# Substitutions in a nanobody against an HRDC domain-containing protein

The target is an HRDC domain-containing protein from a Verrucomicrobiota bacterium.

Target sequence: MEQAAVARARKQDEFWRVRGSGLIHGRPAAVLRELWQWREREAEMADRPPFHILQNENLLNAAVSVASGSVPDYKHFSPRRRQAFREAARLGLAVPESDWPVLSRRFGTRPTAEMVRRTEELRQRRDKSAKELGMESSFIAPRGTLEAIAADHARAASLLVPWQRELLGIA

Starting nanobody, numbered sequentially like the target: QVQLQESGGGLVQPGGSLRLSCAASGDISRILLVGWYRQSPGKQRELVATIDGEGNTYHVYSVKGRFTISRENAKNAWYLQMNSLKPEDTGVYYCHAYIRGSRSSWGQGTQVTVSS

Modelled complex:
Amino acid sequence: MEQAAVARARKQDEFWRVRGSGLIHGRPAAVLRELWQWREREAEMADRPPFHILQNENLLNAAVSVASGSVPDYKHFSPRRRQAFREAARLGLAVPESDWPVLSRRFGTRPTAEMVRRTEELRQRRDKSAKELGMESSFIAPRGTLEAIAADHARAASLLVPWQRELLGIA
Amino acid sequence: QVQLQESGGGLVQPGGSLRLSCAASGDISRILLVGWYRQSPGKQRELVATIDGEGNTYHVYSVKGRFTISRENAKNAWYLQMNSLKPEDTGVYYCHAYIRGSRSSWGQGTQVTVSS
């Protein structure tokens, strides 16, 4: 029941790799994955978006802290939520090394100056289009997607649909 | 070029429902994304929901679970089903089409008023 199929689905989809997590791997990533799942459950119970529970930057920082042996104290959480957070942290720490997430191909190499420049060009076009259309920039394309396309333009067709590619200036 | 015409607005009590329609004419095969926007009194126009040619939808958080964007290909029409309406949903609702070649087309808008 709690089997490889569930783990494959999470790894394959990688929804837990929130914006800003491109270089997270190993124990911190295992903790991040468990904390991400905790945040999703808390958001569902509260009928709130996940970022109302804990913003991505703080989720990332928490995962790094927990992996280093320091559990954050969120005084504004209810006792139940604090306990659920501590349990998720414990589960992440208990993940065996063989099951630790690795860097994805999209984030597996250090960016060159050229890749950084290309990513910034895509980001600027994305952000301009987001402002013009009144939508969240990550809905057009998350930063990790821009970085992947900057590294390998052929991936644009598999990562984005036609309107997203048009907004980014990618045929 | 693409022309859009909204309909279906009106006056409704809190908790009520409306369905907005957006009919498209002209060169509709070039439409890449359709969205509903609204402009509330004293505020700037804001996105409400989108749907693309593959049927993927997006709804802003304030309407998620209450509003549903959909399309009917046979009639070249898009809809915004609005349930559990609140006074803060009051405004002029605009249909928008993003068109291949980085062009936009806007409808003239339809008024939605939620008041007891």

All structures and binding effects described here are computed, not measured.

## 1. E54D+Y98N+S102G

The E54D+Y98N+S102G mutant is set against the template (the best design so far, initially the starting nanobody), and its predicted binding is far inferior. In the template, CDR2 Glu54 rests against target Val161, while in CDR3 Tyr98 covers target Glu166 and Leu167 and Ser102 hydrogen-bonds to Glu166. All three side chains shrink, which may strip away contact surface, but the mutant cannot be placed reliably and their effects are inseparable.

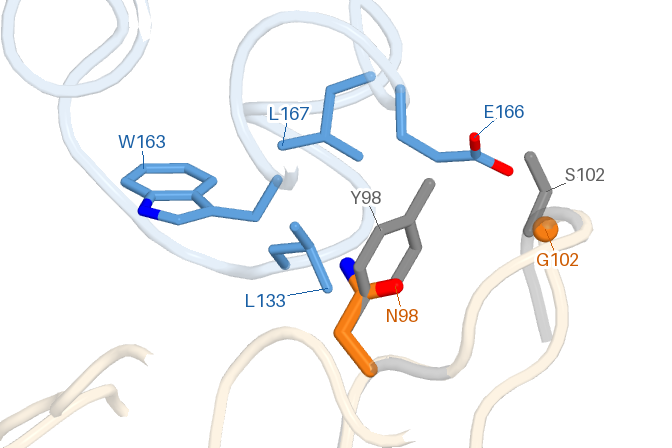
Y98N and S102G overlaid on the template's pose near target Trp163, Glu166 and Leu167, with old side chains gray, new ones orange and target residues blue. Throughout, dashed lines are the polar contacts of just the one model drawn; only those that persist from model to model count as bonds in the text.

## 2. D52Y

Versus the template, D52Y is predicted to be a much weaker binder. Asp52 in CDR2 lies against target Trp163 and hydrogen-bonds to it. The mutant's binding mode is uncertain, but tyrosine is plausibly too bulky for a position that suits a short polar side chain.

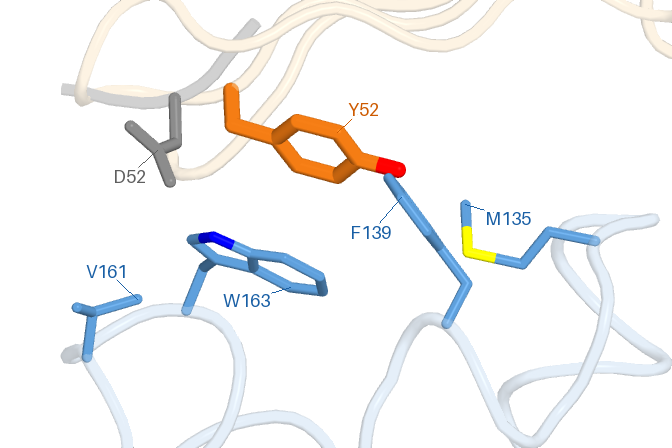
D52Y with target Met135, Phe139, Val161 and Trp163.

## 3. D52E+Y58F

Next to the template, D52E+Y58F binds far worse in the model and has no dependable orientation. Glutamate keeps the charge of Asp52 but may overshoot target Trp163. Phenylalanine keeps the ring with which CDR2 Tyr58 meets target Phe139, losing only the hydroxyl. Neither substitution is isolated.

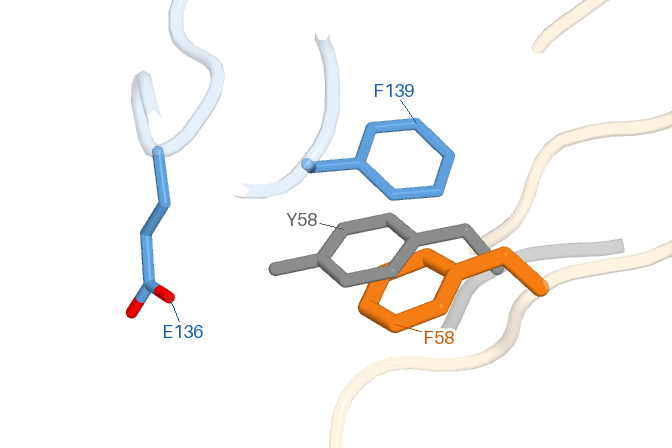
Y58F with target Glu136 and Phe139.

## 4. L32F

L32F is flagged as probably looser than the template. Leu32 in CDR1 nestles against target Trp163 and Glu166. Phenylalanine is also hydrophobic, yet the mutant finds no convincing placement, suggesting that a larger, rigid ring fits this space poorly.

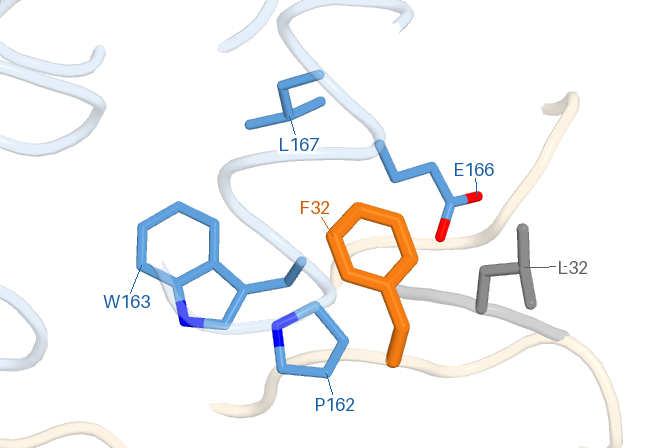
L32F with target Pro162, Trp163, Glu166 and Leu167.

## 5. S102G

For S102G against the template, the computed outcome is about flat. Glycine gives up the serine side-chain hydrogen bond to target Glu166 but keeps the backbone one. The hydroxyl thus appears dispensable, and the loss in mutant 1 more likely involves E54D, Y98N or the combination.

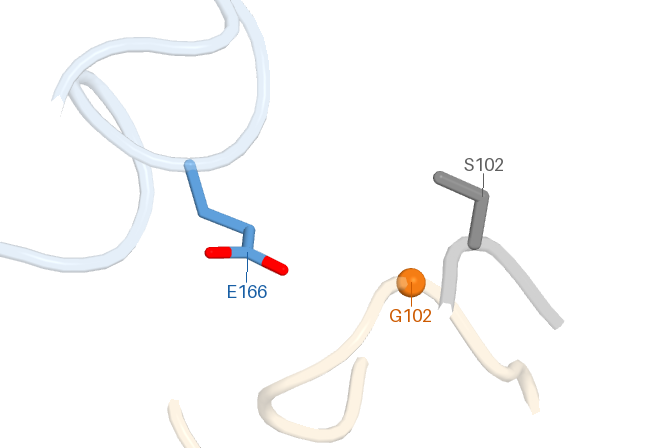
S102G with target Glu166.

## 6. Y58D

When Y58D is set against the template, its predicted binding proves inferior. A short, charged side chain replaces the ring that lies on target Phe139. No trustworthy complex emerges, and aspartate is presumably a poor partner for this nonpolar surface.

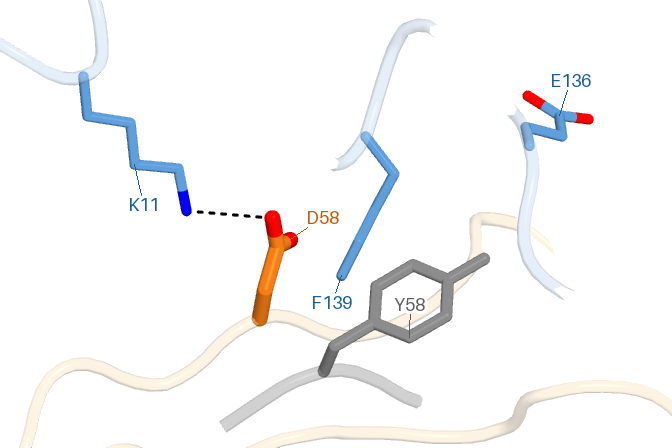
Y58D with target Lys11, Glu136 and Phe139.

## 7. Y58M+S102R

Versus the template, Y58M+S102R is probably the stronger binder, and it becomes the new template. Met58 preserves the contact with target Phe139, so an aromatic ring seems unnecessary there. Arg102 retains its backbone hydrogen bond to target Glu166, lies along that residue and also bonds to its main chain.

Nearby, binder Tyr98 gains a hydrogen bond to Glu166, while binder Leu32 loses touch with it. A long, positive side chain plausibly suits this acidic spot, although the gain cannot be assigned to either substitution.

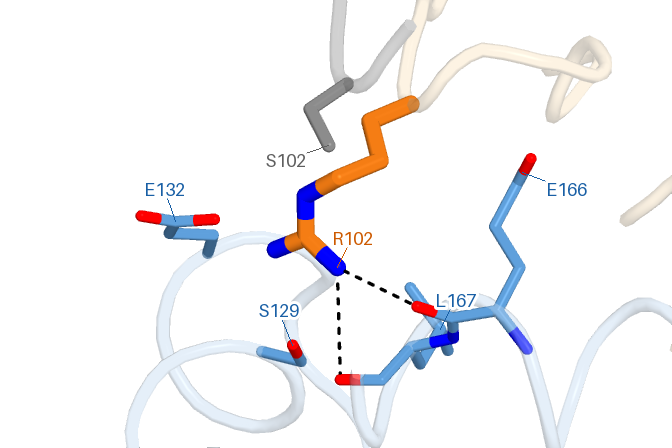
S102R with target Ser129, Glu132, Glu166 and Leu167.

## 8. Y98L

Next to the template, Y98L is predicted to bind better and is carried forward. Tyr98 contacts target Glu166 and Leu167 and hydrogen-bonds to the former. Leucine gives up Glu166, keeps Leu167 and reaches target Trp163, while binder Leu32 regains its contact with Glu166. A snug nonpolar fit against these helical residues appears to be worth more than the lost hydrogen bond.

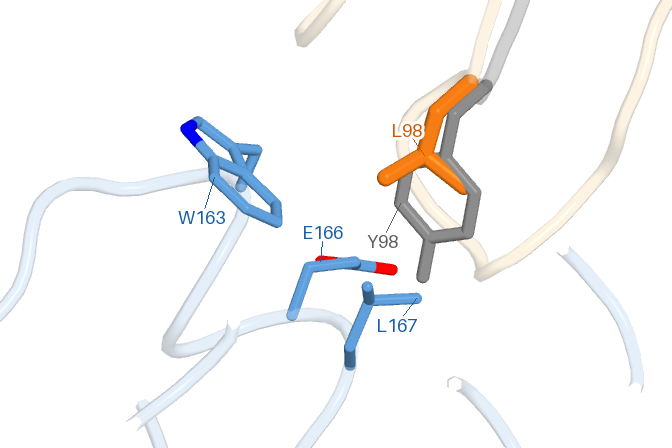
Y98L with target Trp163, Glu166 and Leu167.

## 9. R100K

R100K is flagged as probably indistinguishable from the template, which stays unchanged. Arginine and lysine at this CDR3 position both only graze target Glu166. The exchange conserves positive charge at the edge of the interface, consistent with its small effect.

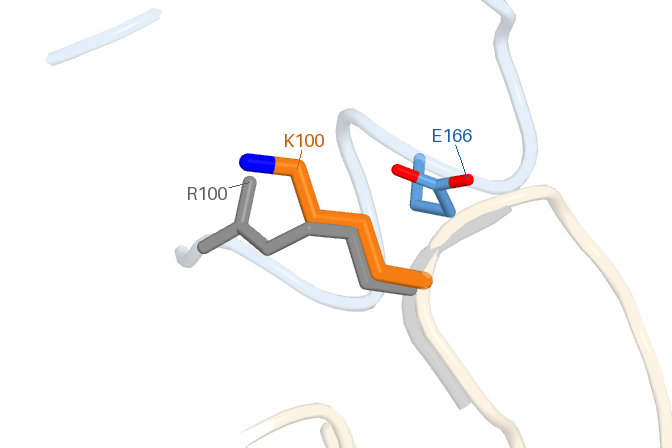
R100K with target Glu166.

## 10. D52I+G101R+R102V

For D52I+G101R+R102V, the computed outcome is strongly negative relative to the template. Isoleucine cannot hydrogen-bond to target Trp163 as Asp52 does, and valine lacks the reach of Arg102 along target Glu166. Gly101 bonds to Glu166 through its backbone, and adding a side chain could distort that part of CDR3. With the complex unresolved, any of these may contribute.

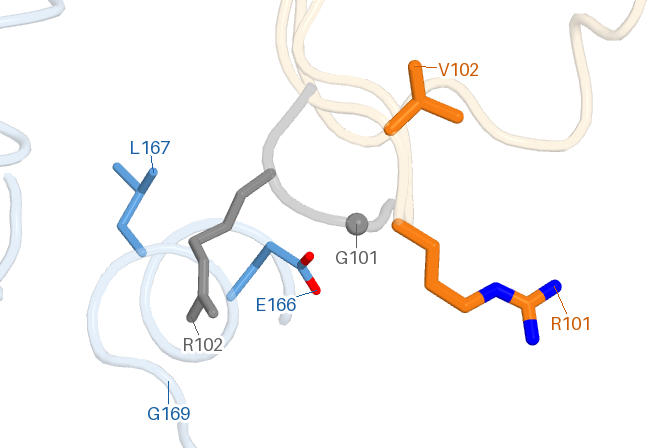
R102V and G101R overlaid on the template's pose near target Glu166, Leu167 and Gly169.

## 11. L32R+T50F

The L32R+T50F mutant is set against the template, and its modelled binding is far inferior. Arg32 forms a salt bridge with target Glu166 but loses the leucine's contact with target Trp163. In CDR2, Thr50 touches target Phe139, whereas Phe50 also reaches target Met135 and Trp163. These added contacts do not explain the decline; crowding or lost nonpolar cover at position 32 may outweigh them.

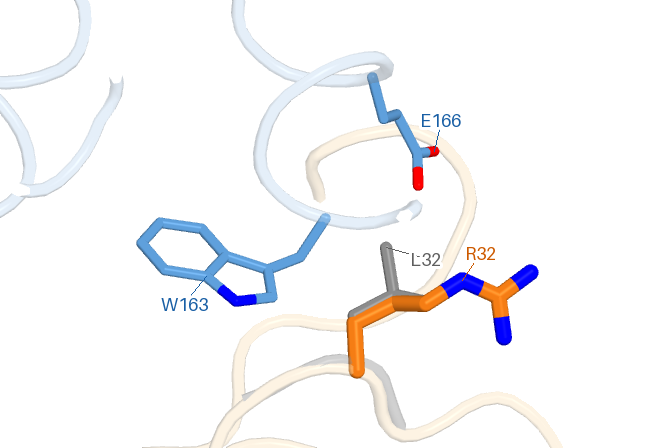
L32R with target Trp163 and Glu166, the template overlaid on the mutant's pose.

## 12. L32V

Versus the template, L32V is probably the weaker binder. Valine still meets target Trp163 but no longer reaches Glu166. The nanobody shifts, bringing its Arg102 against target Leu167. Together with L32F, this suggests that leucine's size and shape matter as well as its hydrophobicity.

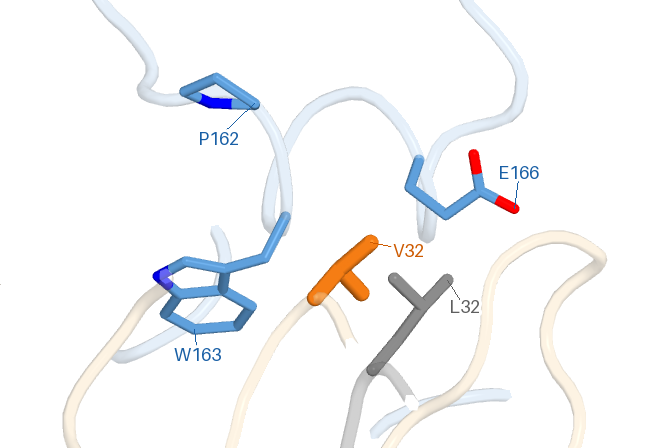
L32V with target Pro162, Trp163 and Glu166.

## 13. I28V

Next to the template, I28V is expected to bind about equally well and is not retained. Neither side chain at this CDR1 position makes lasting contact with the target, so removing a methyl group probably matters little.

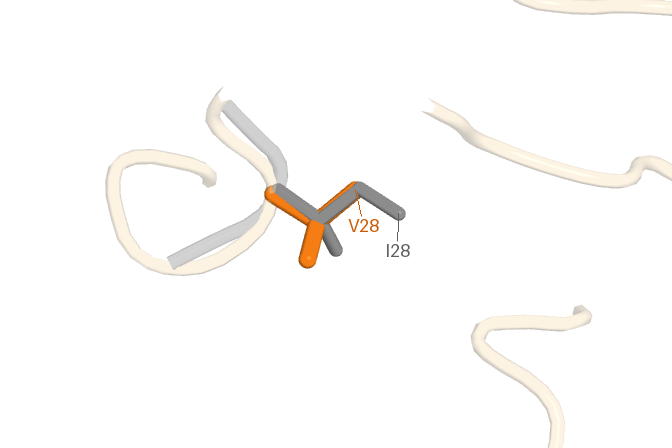
I28V, with no target residue close enough to be drawn.

## 14. L32K+R100D+R102Y

L32K+R100D+R102Y is flagged as probably much looser than the template. Lysine puts a charge where Leu32 meets target Trp163. The CDR3 substitutions remove positive charge around target Glu166, and Asp100 could repel it. These explanations remain tentative because the mutant has no well-defined binding mode.

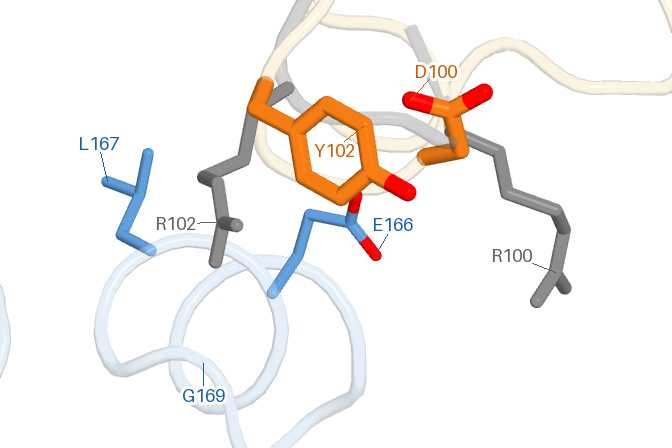
R102Y and R100D overlaid on the template's pose near target Glu166, Leu167 and Gly169.

## 15. L33W+G101H

For L33W+G101H against the template, the computed outcome is strongly negative. Leu33 in CDR1 sits against target Trp163, and Gly101 holds target Glu166 through its backbone. Both substitutions add bulky rings at close contacts, so crowding is plausible, though no credible complex is available to locate it.

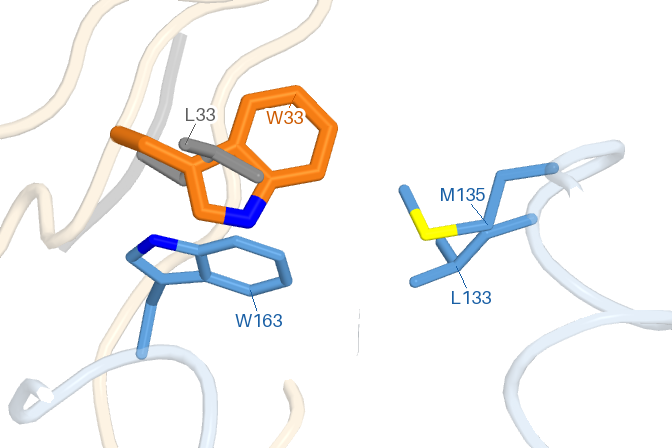
L33W with target Leu133, Met135 and Trp163.

## 16. L33G+E54D+N56D

Set against the template, L33G+E54D+N56D shows far inferior predicted binding and cannot be positioned with confidence. Glycine removes the side chain that meets target Trp163. In the template's CDR2, Glu54 skims target Val161 and Pro162, and Asn56 brushes Val161. Aspartates offer little to this nonpolar patch, but their effect cannot be separated from the loss of Leu33.

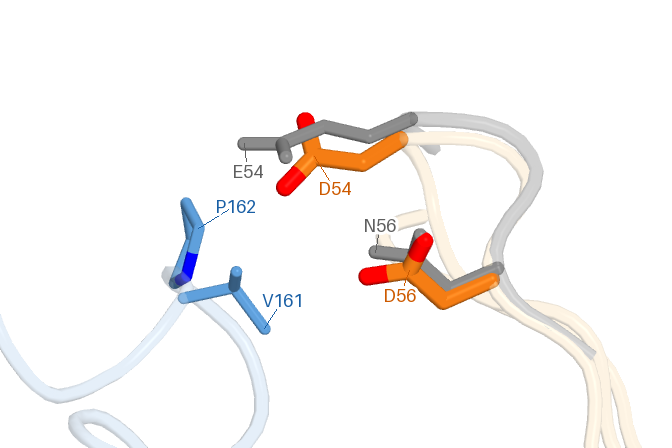
E54D and N56D overlaid on the template's pose near target Val161 and Pro162.

## 17. G53N+E54L+S104N

Versus the template, G53N+E54L+S104N is probably the stronger binder, and all three substitutions are kept. Leu54 settles against target Val161, which the glutamate only skims. Asn53 lightly touches target Pro162, where glycine has no stable contact, and CDR3 Asn104 remains as marginal to target Leu133 as serine is. Binder His96 also gains contact with Leu133. Pairing leucine with valine is an appealing explanation, but no mutant tests it alone.

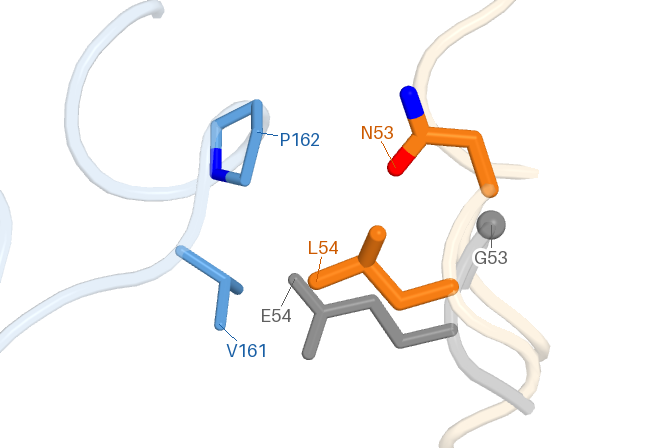
E54L and G53N with target Val161 and Pro162.

## 18. L98V+G101D+R102K

Next to the template, L98V+G101D+R102K is predicted to bind far worse. Val98 meets target Met135 instead of Trp163 and Leu167. Asp101 loses the backbone hydrogen bond to target Glu166, possibly through charge repulsion, and Lys102 leaves Glu166 to bond with target Ser129.

The nanobody shifts, so its Leu32 leaves Trp163 and its framework Tyr37 releases target Leu133. New contacts from binder Leu47, Leu54 and His96 to target Phe139, Pro162 and Leu133, respectively, apparently fail to compensate.

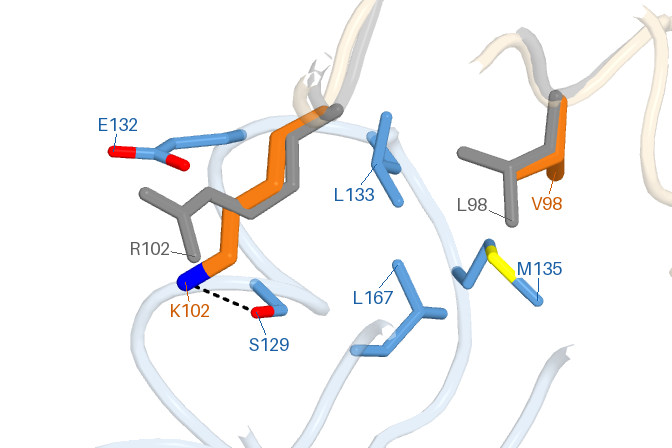
R102K and L98V with target Ser129, Leu133, Met135 and Leu167, the template overlaid on the mutant's pose.

## The resulting design

The best design is mutant 17, which carries G53N+E54L+Y58M+Y98L+S102R+S104N relative to the start. It is predicted to bind far better than the starting nanobody, with a confidently modelled interface.

Final sequence: QVQLQESGGGLVQPGGSLRLSCAASGDISRILLVGWYRQSPGKQRELVATIDNLGNTMHVYSVKGRFTISRENAKNAWYLQMNSLKPEDTGVYYCHALIRGRRNSWGQGTQVTVSS

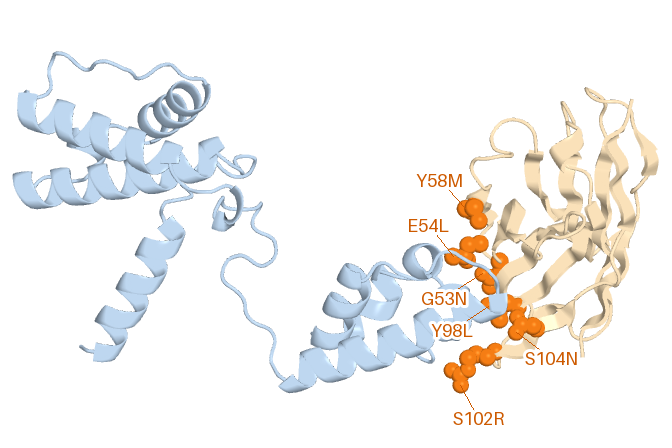
The final complex, with the target pale blue, the binder pale orange and side chains that differ from the start as orange spheres.

## What the predictions favor

The predictions favor medium-sized nonpolar side chains around target Trp163, supplied by binder Leu32, Leu33 and Leu98, the last also covering target Leu167. Binder Leu54 and Met58 extend this pairing to target Val161 and Phe139. Every mutant replacing binder Asp52 fares poorly, although it lies against Trp163 without a hydrogen bond in the final model.

Target Glu166 is held by the backbone of binder Gly101 and Arg102, with the arginine side chain alongside. Target Leu133 is met by binder His96 and Tyr37, which also hydrogen-bonds to its backbone.

The predictions disfavor resizing binder position 32, adding bulk at 52 and placing aspartate at 58. Combinations that put charge at 32, alter 33 or 101, or bring acidic residues near target Glu166 also do poorly, though individual causes remain uncertain. Overall, a close nonpolar fit with the backbone bonds to Glu166 intact appears more valuable than extra polar contacts.